# Mutating a nanobody against an acyl carrier protein

The surface covered by this nanobody, on an acyl carrier protein from Actinomycetes, was mostly helical. It combined a nonpolar patch of alanine, valine and leucine with acidic side chains from the helices and nearby loops.

Target sequence: MPVADRLHSVFVTALELVPDDDVEHLQHRDHPRWDSLGHLALVVAIEDEFEVELTSDQLIGISSFAAALSTLRELGVRD

Starting nanobody: QVQLQESGGGLVQPGGSLRLSCAASGSTFSRYVLGWYRQPPGKQREWVATISTRGRINYADSVKGRFAISRDNAKNTVYLQMNDLKPEDTAVYYCNALSAYQNSWGQGTQVTVSS

Predicted complex (target, then binder):
Amino acid sequence: MPVADRLHSVFVTALELVPDDDVEHLQHRDHPRWDSLGHLALVVAIEDEFEVELTSDQLIGISSFAAALSTLRELGVRD
Amino acid sequence: QVQLQESGGGLVQPGGSLRLSCAASGSTFSRYVLGWYRQPPGKQREWVATISTRGRINYADSVKGRFAISRDNAKNTVYLQMNDLKPEDTAVYYCNALSAYQNSWGQGTQVTVSS
């Protein structure tokens, strides 16, 4: 299953998004569900789904779907 | 879909201890990140602790050294041992099971720390 599809599911699930939410245009701290509690849930779910451990800089840098996807690819996560 | 039921809440004096349990049915716990959250009176829900599928544990700063999360996958149960309880720990405590595909919450158990 493509990494982007798995990551999309993690975003929808961890942030408890509804069908109207546009995952690819979400921004950390702009969307009401992506506050500090949502970010924690998101990061924990990403680390667990993809079996990676994110550094503090990487955690801060995950501010959008595209940033999260880029971080996973830098860590060697492949389709 | 996993269903969660918390137990072990109650009234306790400051400095006391409680052990919360959360039992799962409908699915096995082994594939979920498990967590404890709490909602103090009149406040928003806040994170307490998580334990990953691989056993990685994280705590909120406010509970480090006093609370311990653990999981027993064979019994489909997650625990929160709460020691040295303080009045600010008063809240409804919720169990959470989270994966890439499912995010399930228990109904909550009340913990009241009062003299």

All structures and binding outcomes here were computed, and none was measured. Numbering runs sequentially along each chain, without an antibody scheme.

The nanobody met the target through its binding loops, CDR1 to CDR3, and part of its framework. Each mutant was built from, and compared with, the current lead: the best nanobody so far, initially the starting one.

## Ser52Asn

In CDR2, Ser52 only grazed target Asp48. The Ser52Asn variant's predicted affinity increased, and it became the current lead. Asn52 made similarly marginal contact, so the contacts did not explain the gain.

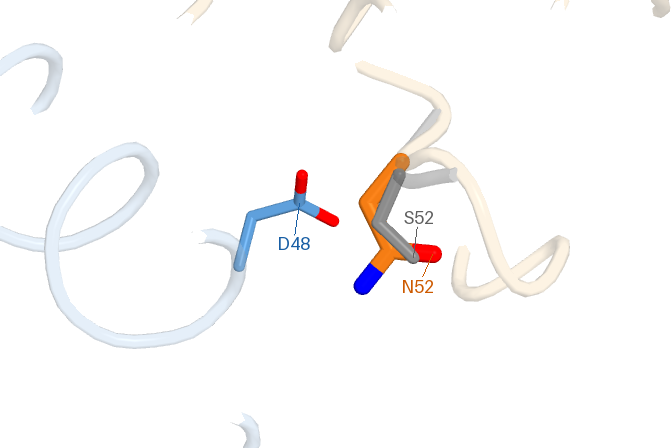
Ser52Asn beside target Asp48, with the old side chain gray, the new one orange and the target blue. The close-ups each come from a single predicted structure, whose polar contacts are dashed; the text counts only contacts that most of the models share.

## Thr53Gly + Arg56Ser + Leu98Tyr

In CDR2, Thr53 hydrogen-bonded to target Asp48, while Arg56 formed a salt bridge with target Glu47 and leaned on Glu53. In CDR3, Leu98 nestled among target Thr13, Ala14, Ala41 and Ala45. When this combination was tried, modelled binding dropped sharply. No reliable pose emerged. Lost polar contacts or an oversized tyrosine could each have been responsible.

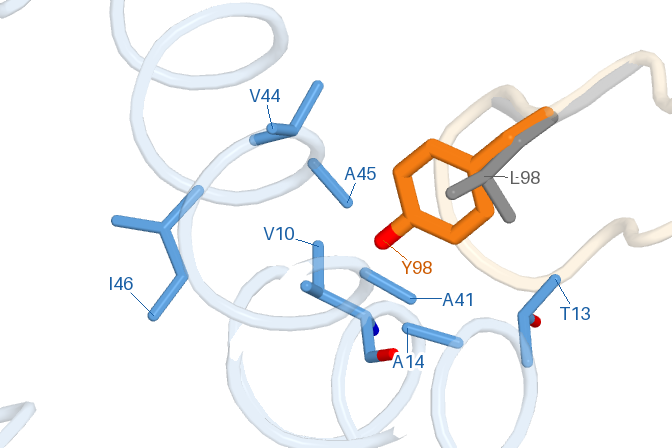
Leu98Tyr laid onto the lead's pose, near target Thr13, Ala14, Ala41 and Ala45.

## Asn58Arg

Asn58, in CDR2, had no consistent contact with the target. In the Asn58Arg mutant, predicted binding was roughly preserved, and the lead stayed unchanged. Arg58 did form a salt bridge with target Glu47, but the cost of taking both charges away from water may have offset their attraction.

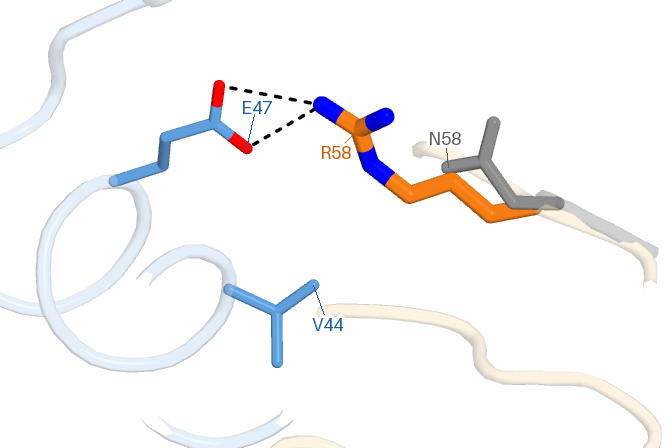
Asn58Arg with target Val44 and Glu47.

## Val33Ile + Asn52Leu + Gln102Glu

Val33, in CDR1, rested against target Val44 and Asp48. Binder Asn52 grazed target Asp48, and Gln102 in CDR3 brushed target Thr13. The computed verdict on this variant was detrimental.

Ile33 additionally reached target Ala45, while Leu52 and Glu102 stayed peripheral. Target Thr13 gained a hydrogen bond from the backbone of binder Ser99 but lost its packing with binder Asn103. Adding negative charge against an acidic surface may have hurt, though no mutation was isolated.

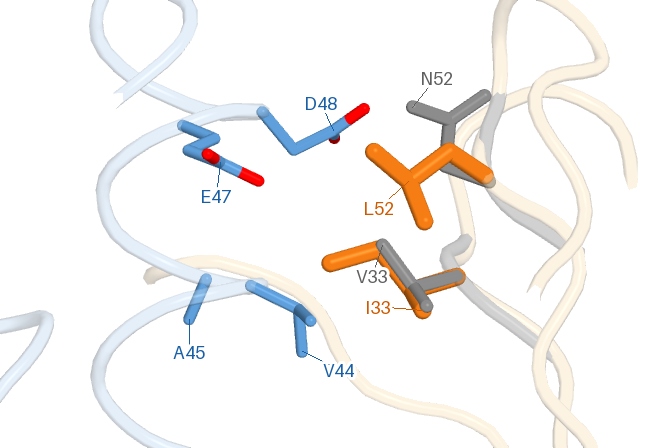
Val33Ile and Asn52Leu with target Val44, Ala45, Glu47 and Asp48.

## Val33Ile + Ser99Asn

Binder Val33 lay against target Val44 and Asp48, and Ser99 in CDR3 skimmed target Thr13. With both mutations applied, binding was predicted to be enhanced, making this the current lead.

Isoleucine's extra carbon extended the packing to target Ala45, whereas Asn99 still hardly met the target. Fuller nonpolar packing was a plausible reason, but either mutation could have contributed.

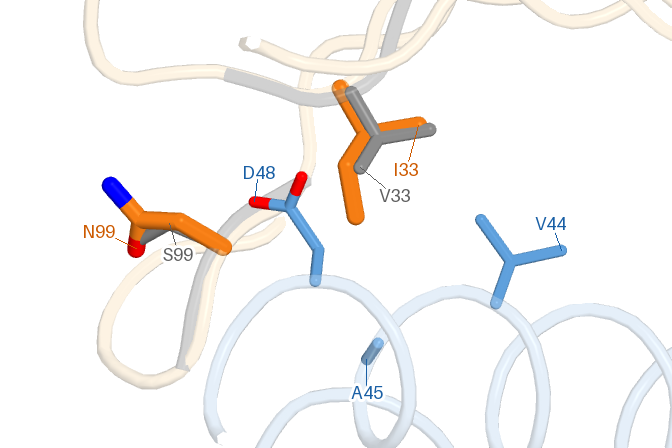
Val33Ile and Ser99Asn with target Val44, Ala45 and Asp48.

## Arg56Phe + Leu98Ile + Asn99His

Binder Arg56 formed salt bridges with target Glu47 and Glu53. Leu98 covered the target's alanine patch (Ala14, Ala41 and Ala45), and Asn99 grazed target Thr13. This variant's predicted affinity decreased greatly. It could not be placed with confidence. Phenylalanine removed a complementary charge, and isoleucine's branch near the backbone may have fitted the patch poorly.

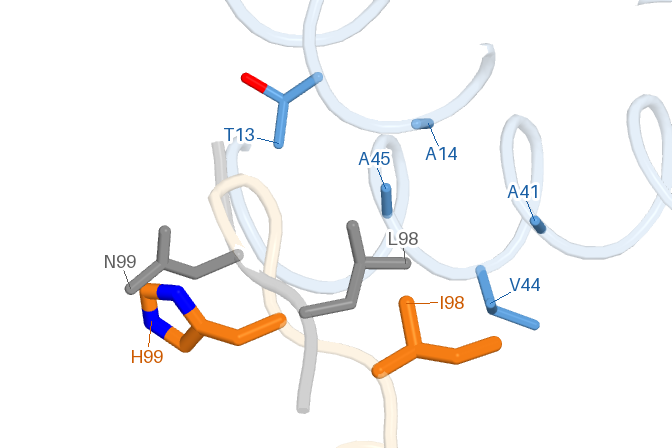
Leu98Ile and Asn99His with target Thr13, Ala14, Ala41 and Ala45.

## Arg31Asn + Tyr32Leu + Thr53Ser

Arg31 and Tyr32, in CDR1, made no lasting target contact. Binder Thr53 pressed against target Asp48 and hydrogen-bonded to it through backbone and side chain. When these mutations were tried, modelled binding rose, and all three entered the current lead.

Ser53 kept the hydrogen bonds without the packing, Asn31 just reached target Asp48, and Leu32 remained out of steady contact. Binder Tyr101 stopped packing against target Ser9. These changes offered no clear explanation for the gain.

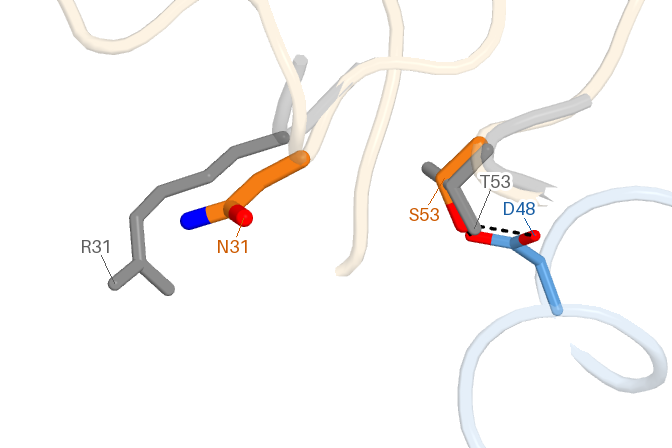
Thr53Ser and Arg31Asn with target Asp48.

## Asn99Gln

Binder Asn99 only brushed target Thr13. In the Asn99Gln mutant, predicted binding was greatly diminished.

Gln99 touched just as lightly, but binder Leu98 lost its packing with target Ala41 and Ala45, and binder Ala100 lost its backbone hydrogen bond to target Ser9. One extra methylene apparently shifted CDR3, suggesting that a peripheral residue can matter through its neighbours.

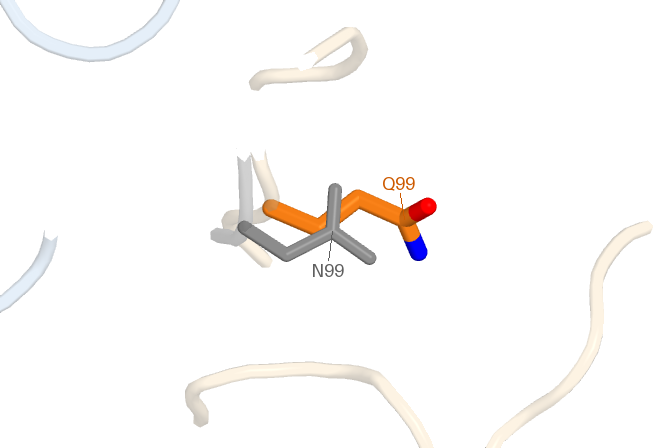
Asn99Gln, with no target residue near enough to draw.

## Asn52Lys + Arg56Lys + Leu98Glu

Binder Asn52 skimmed target Asp48, Arg56 paired with target Glu53, and Leu98 occupied the alanine patch. The prediction for this variant was strongly detrimental, with no dependable pose. Placing glutamate's charge on a nonpolar surface was a likely penalty, although the lysines could not be cleared of blame.

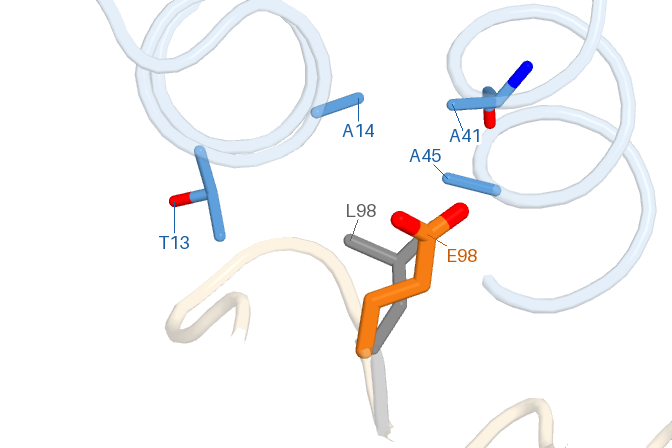
Leu98Glu laid onto the lead's pose, near target Thr13, Ala14, Ala41 and Ala45.

## Arg54Ile + Ala100Asn + Tyr101His

Arg54, in CDR2, formed salt bridges with target Asp48 and Glu51 and hydrogen-bonded to the Asp48 backbone. In CDR3, Ala100 bonded through its backbone to target Ser9 and Thr13 and rested on Glu49, while Tyr101 grazed those same residues. With these mutations applied, expected binding was much reduced.

Ile54 barely reached target Asp48, Asn100 hydrogen-bonded to target Glu49 instead of Ser9 and Thr13, and His101 stayed marginal. Target Thr13 gained a backbone bond from binder Asn99 but lost packing with binder Asn103. The missing salt bridges probably contributed, alongside the altered CDR3 contacts.

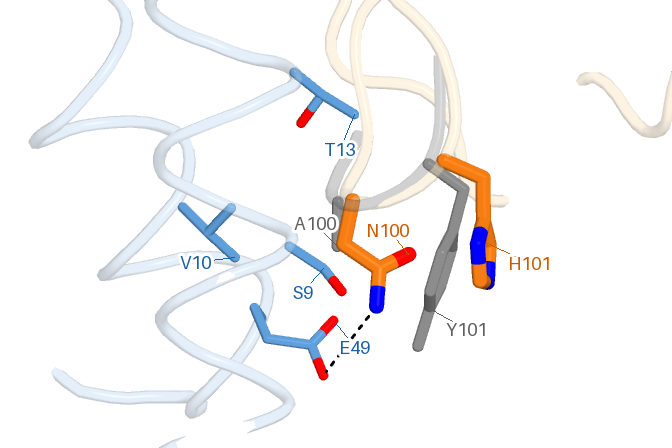
Ala100Asn and Tyr101His with target Ser9, Val10, Thr13 and Glu49.

## Ala100Asn + Tyr101Trp

Binder Ala100 engaged target Ser9, Thr13 and Glu49, which Tyr101 touched only lightly. This variant's computed affinity decreased steeply.

Asn100 again bonded to target Glu49, and Trp101 merely brushed target Thr13. Binder Leu98 lost packing with target Ala41 and Ala45, as did binder Asn103 with Thr13. Since Arg54 was retained, the larger CDR3 side chains seemed sufficient to unseat the loop.

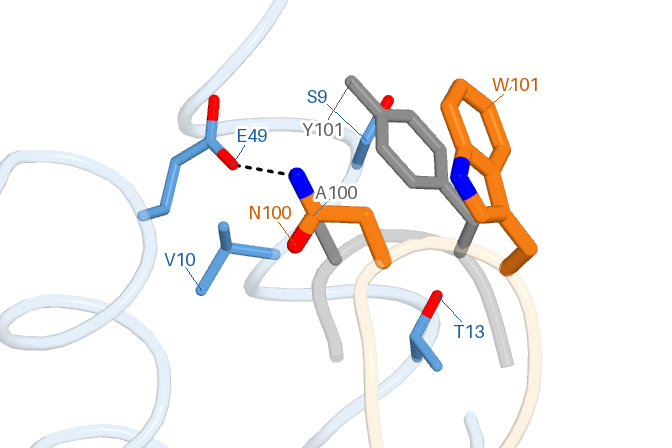
Ala100Asn and Tyr101Trp with target Ser9, Val10, Thr13 and Glu49.

## Asn31Arg + Asn52Leu + Leu98Trp

Binder Asn31 and Asn52 both grazed target Asp48, while Leu98 sat on the alanine patch. When this set was tried, modelled binding fell heavily, and the pose was uncertain. Tryptophan was plausibly too bulky for leucine's place, though its effect was not separated from the others.

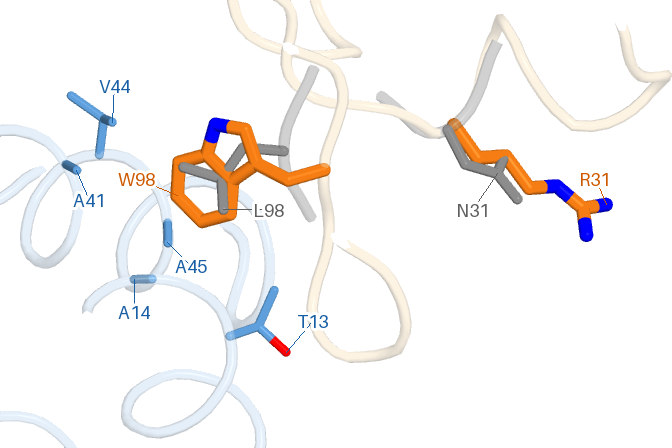
Leu98Trp and Asn31Arg with target Thr13, Ala14, Ala41 and Ala45.

## Asn52Gly + Tyr101Ser + Gln102Leu

All three binder residues made only glancing contact: Asn52 with target Asp48, Tyr101 with target Ser9, Thr13 and Glu49, and Gln102 with target Thr13. In this mutant, predicted binding was about preserved, and the lead was kept.

The replacements also stayed peripheral. Binder Ala100 lost its hydrogen bonds and packing, while the backbone of binder Asn99 gained a bond to target Thr13. That bond may have compensated, or Ala100's contacts may have mattered little.

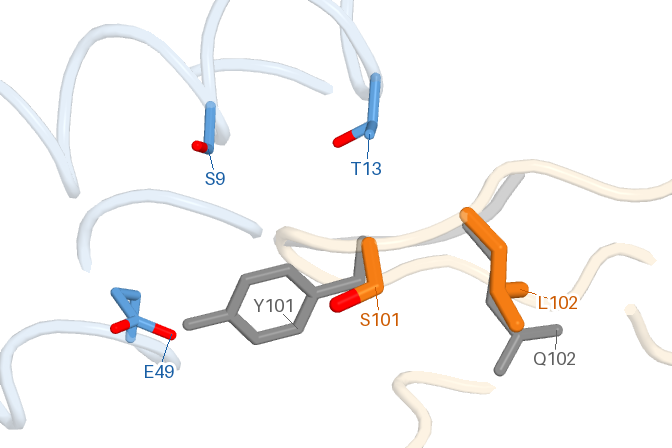
Tyr101Ser and Gln102Leu with target Ser9, Thr13 and Glu49.

## Asn52Asp + Arg54Pro

Binder Asn52 lay at the edge of target Asp48, and Arg54 paired with target Asp48 and Glu51. The computed verdict was unfavorable. Asp52 put a negative charge near Asp48, which Pro54 scarcely touched. Trading attraction for repulsion was the likely cause, perhaps compounded by proline's rigid backbone.

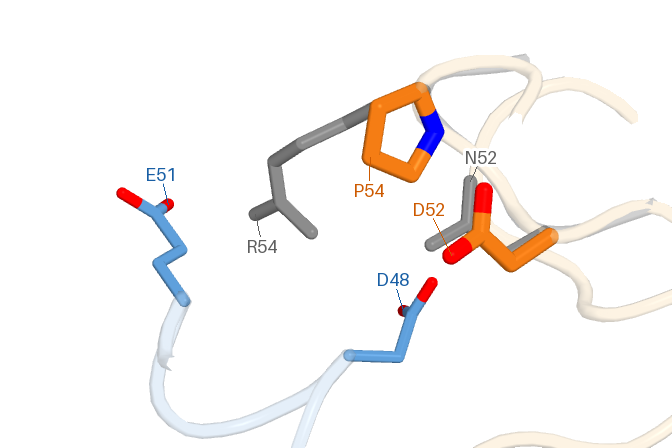
Arg54Pro and Asn52Asp with target Asp48 and Glu51.

## Ser53Tyr

Binder Ser53 held target Asp48 through backbone and side-chain hydrogen bonds. With Ser53Tyr applied, predicted binding was severely reduced, and no trustworthy pose was found. Serine and threonine both carry a hydroxyl near the backbone. Tyrosine carries it beyond a large ring, which probably crowded the site.

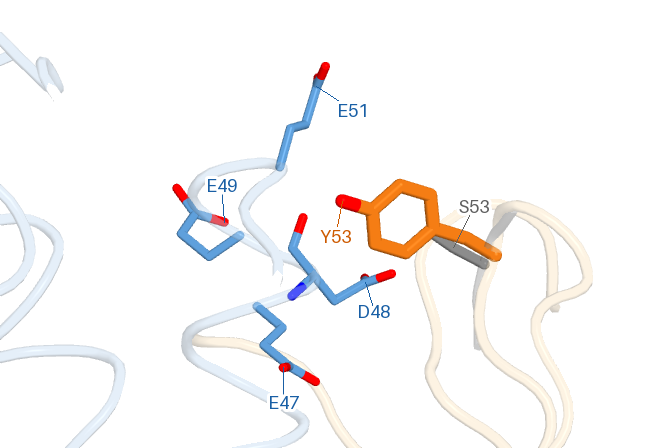
Ser53Tyr laid onto the lead's pose, near target Glu47, Asp48, Glu49 and Glu51.

## Leu98Thr + Ala100Gln

Binder Leu98 covered the alanine patch, and Ala100 met target Ser9, Thr13 and Glu49. This variant's predicted affinity decreased by a wide margin, leaving its placement unresolved. Threonine offered less nonpolar surface, and the longer glutamine may have disturbed the loop.

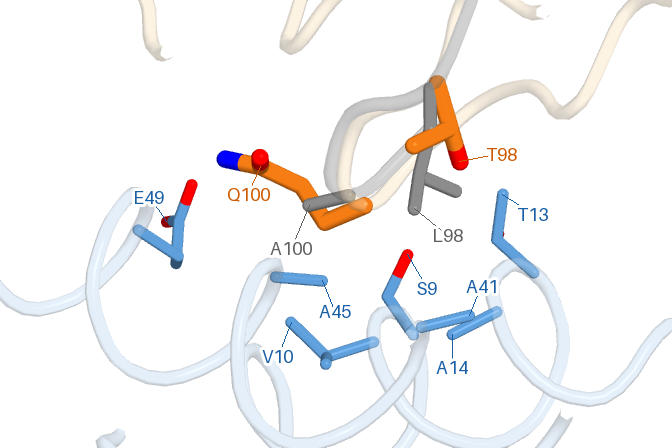
Ala100Gln and Leu98Thr laid onto the lead's pose, near target Ser9, Thr13, Ala41, Ala45 and Glu49.

## Tyr101Asn

Binder Tyr101 skimmed target Ser9, Thr13 and Glu49. When Tyr101Asn was tried, modelled binding held about steady, and the mutation was not adopted. Asn101 grazed target Thr13, and binder Ala100 lost its backbone bond to target Ser9. Neither that bond nor the aromatic ring appeared essential.

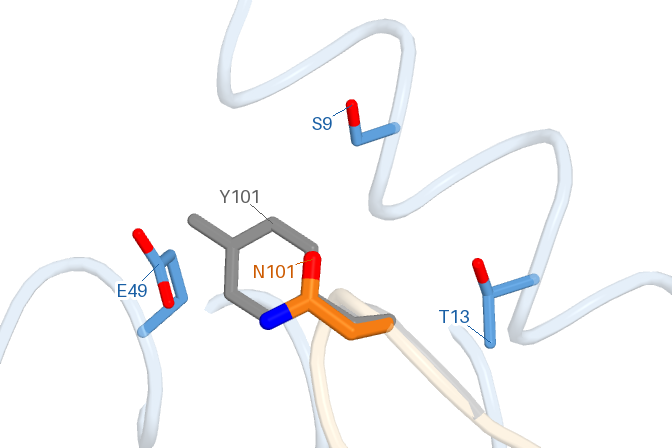
Tyr101Asn with target Ser9, Thr13 and Glu49.

## Ile33Val + Leu98Val + Ala100Leu

Binder Ile33 rested on target Val44, Ala45 and Asp48, Leu98 spanned target Thr13 and the alanine patch, and Ala100 contacted target Ser9, Thr13 and Glu49. In this mutant, predicted binding was diminished.

Val33 no longer reached target Ala45, and Val98 kept only target Thr13. Leu100 lacked alanine's backbone bonds but spread across target Arg6, Ser9, Val10 and Glu49. Binder Asn52 gained packing with target Asp48, and binder Asn99 a backbone bond to Thr13. These additions seemingly failed to repay the loss over the alanine patch.

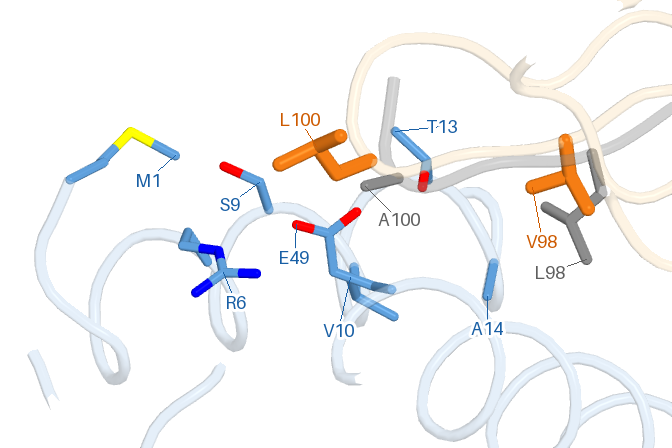
Ala100Leu and Leu98Val with target Arg6, Ser9, Val10, Thr13, Ala14 and Glu49.

## The resulting nanobody

The best design overall carried Arg31Asn + Tyr32Leu + Val33Ile + Ser52Asn + Thr53Ser + Ser99Asn. It was predicted to bind far better than the starting nanobody, with a confidently modelled interface.

Final sequence: QVQLQESGGGLVQPGGSLRLSCAASGSTFSNLILGWYRQPPGKQREWVATINSRGRINYADSVKGRFAISRDNAKNTVYLQMNDLKPEDTAVYYCNALNAYQNSWGQGTQVTVSS

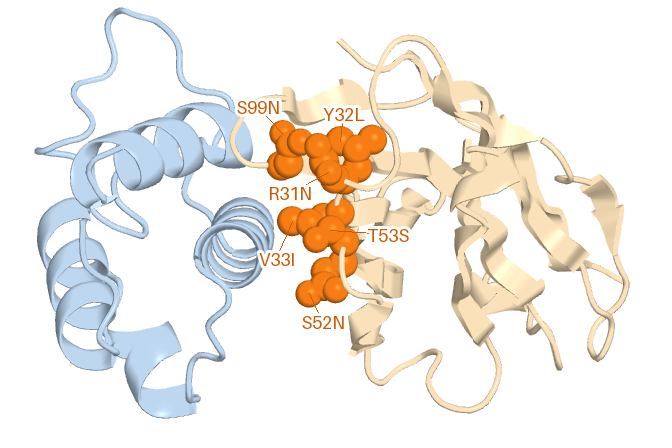
The final complex, with the target pale blue, the binder pale orange and side chains differing from the start as orange spheres.

## What the predictions favored

The predictions favored nonpolar cover for the target's helices, with binder Leu98 on the alanine patch and Ile33 over target Val44 and Ala45. Every mutant replacing Leu98 fared worse, although each carried other mutations too. Framework Tyr37 and Trp47 met target Leu37 and Leu40, while binder Asn103 and Trp105 supplied hydrogen bonds around target Thr13 and Glu16. These four binder positions were never varied.

At the acidic edge, the favored binder had a small hydroxyl side chain at position 53 for target Asp48, and arginines at 54 and 56 for target Asp48, Glu51 and Glu53. The arginines, too, were changed only in combinations. Asparagine outperformed serine at binder position 52, whereas an added salt bridge from position 58 brought no clear gain.

In CDR3, the predictions favored keeping Asn99 and a small Ala100, and tolerated smaller polar residues at 101. The clearest things to avoid were tyrosine at 53 and glutamine at 99, each strongly unfavorable alone. Combined mutants also argued against replacing Leu98, enlarging Ala100 or placing negative charge beside target Asp48.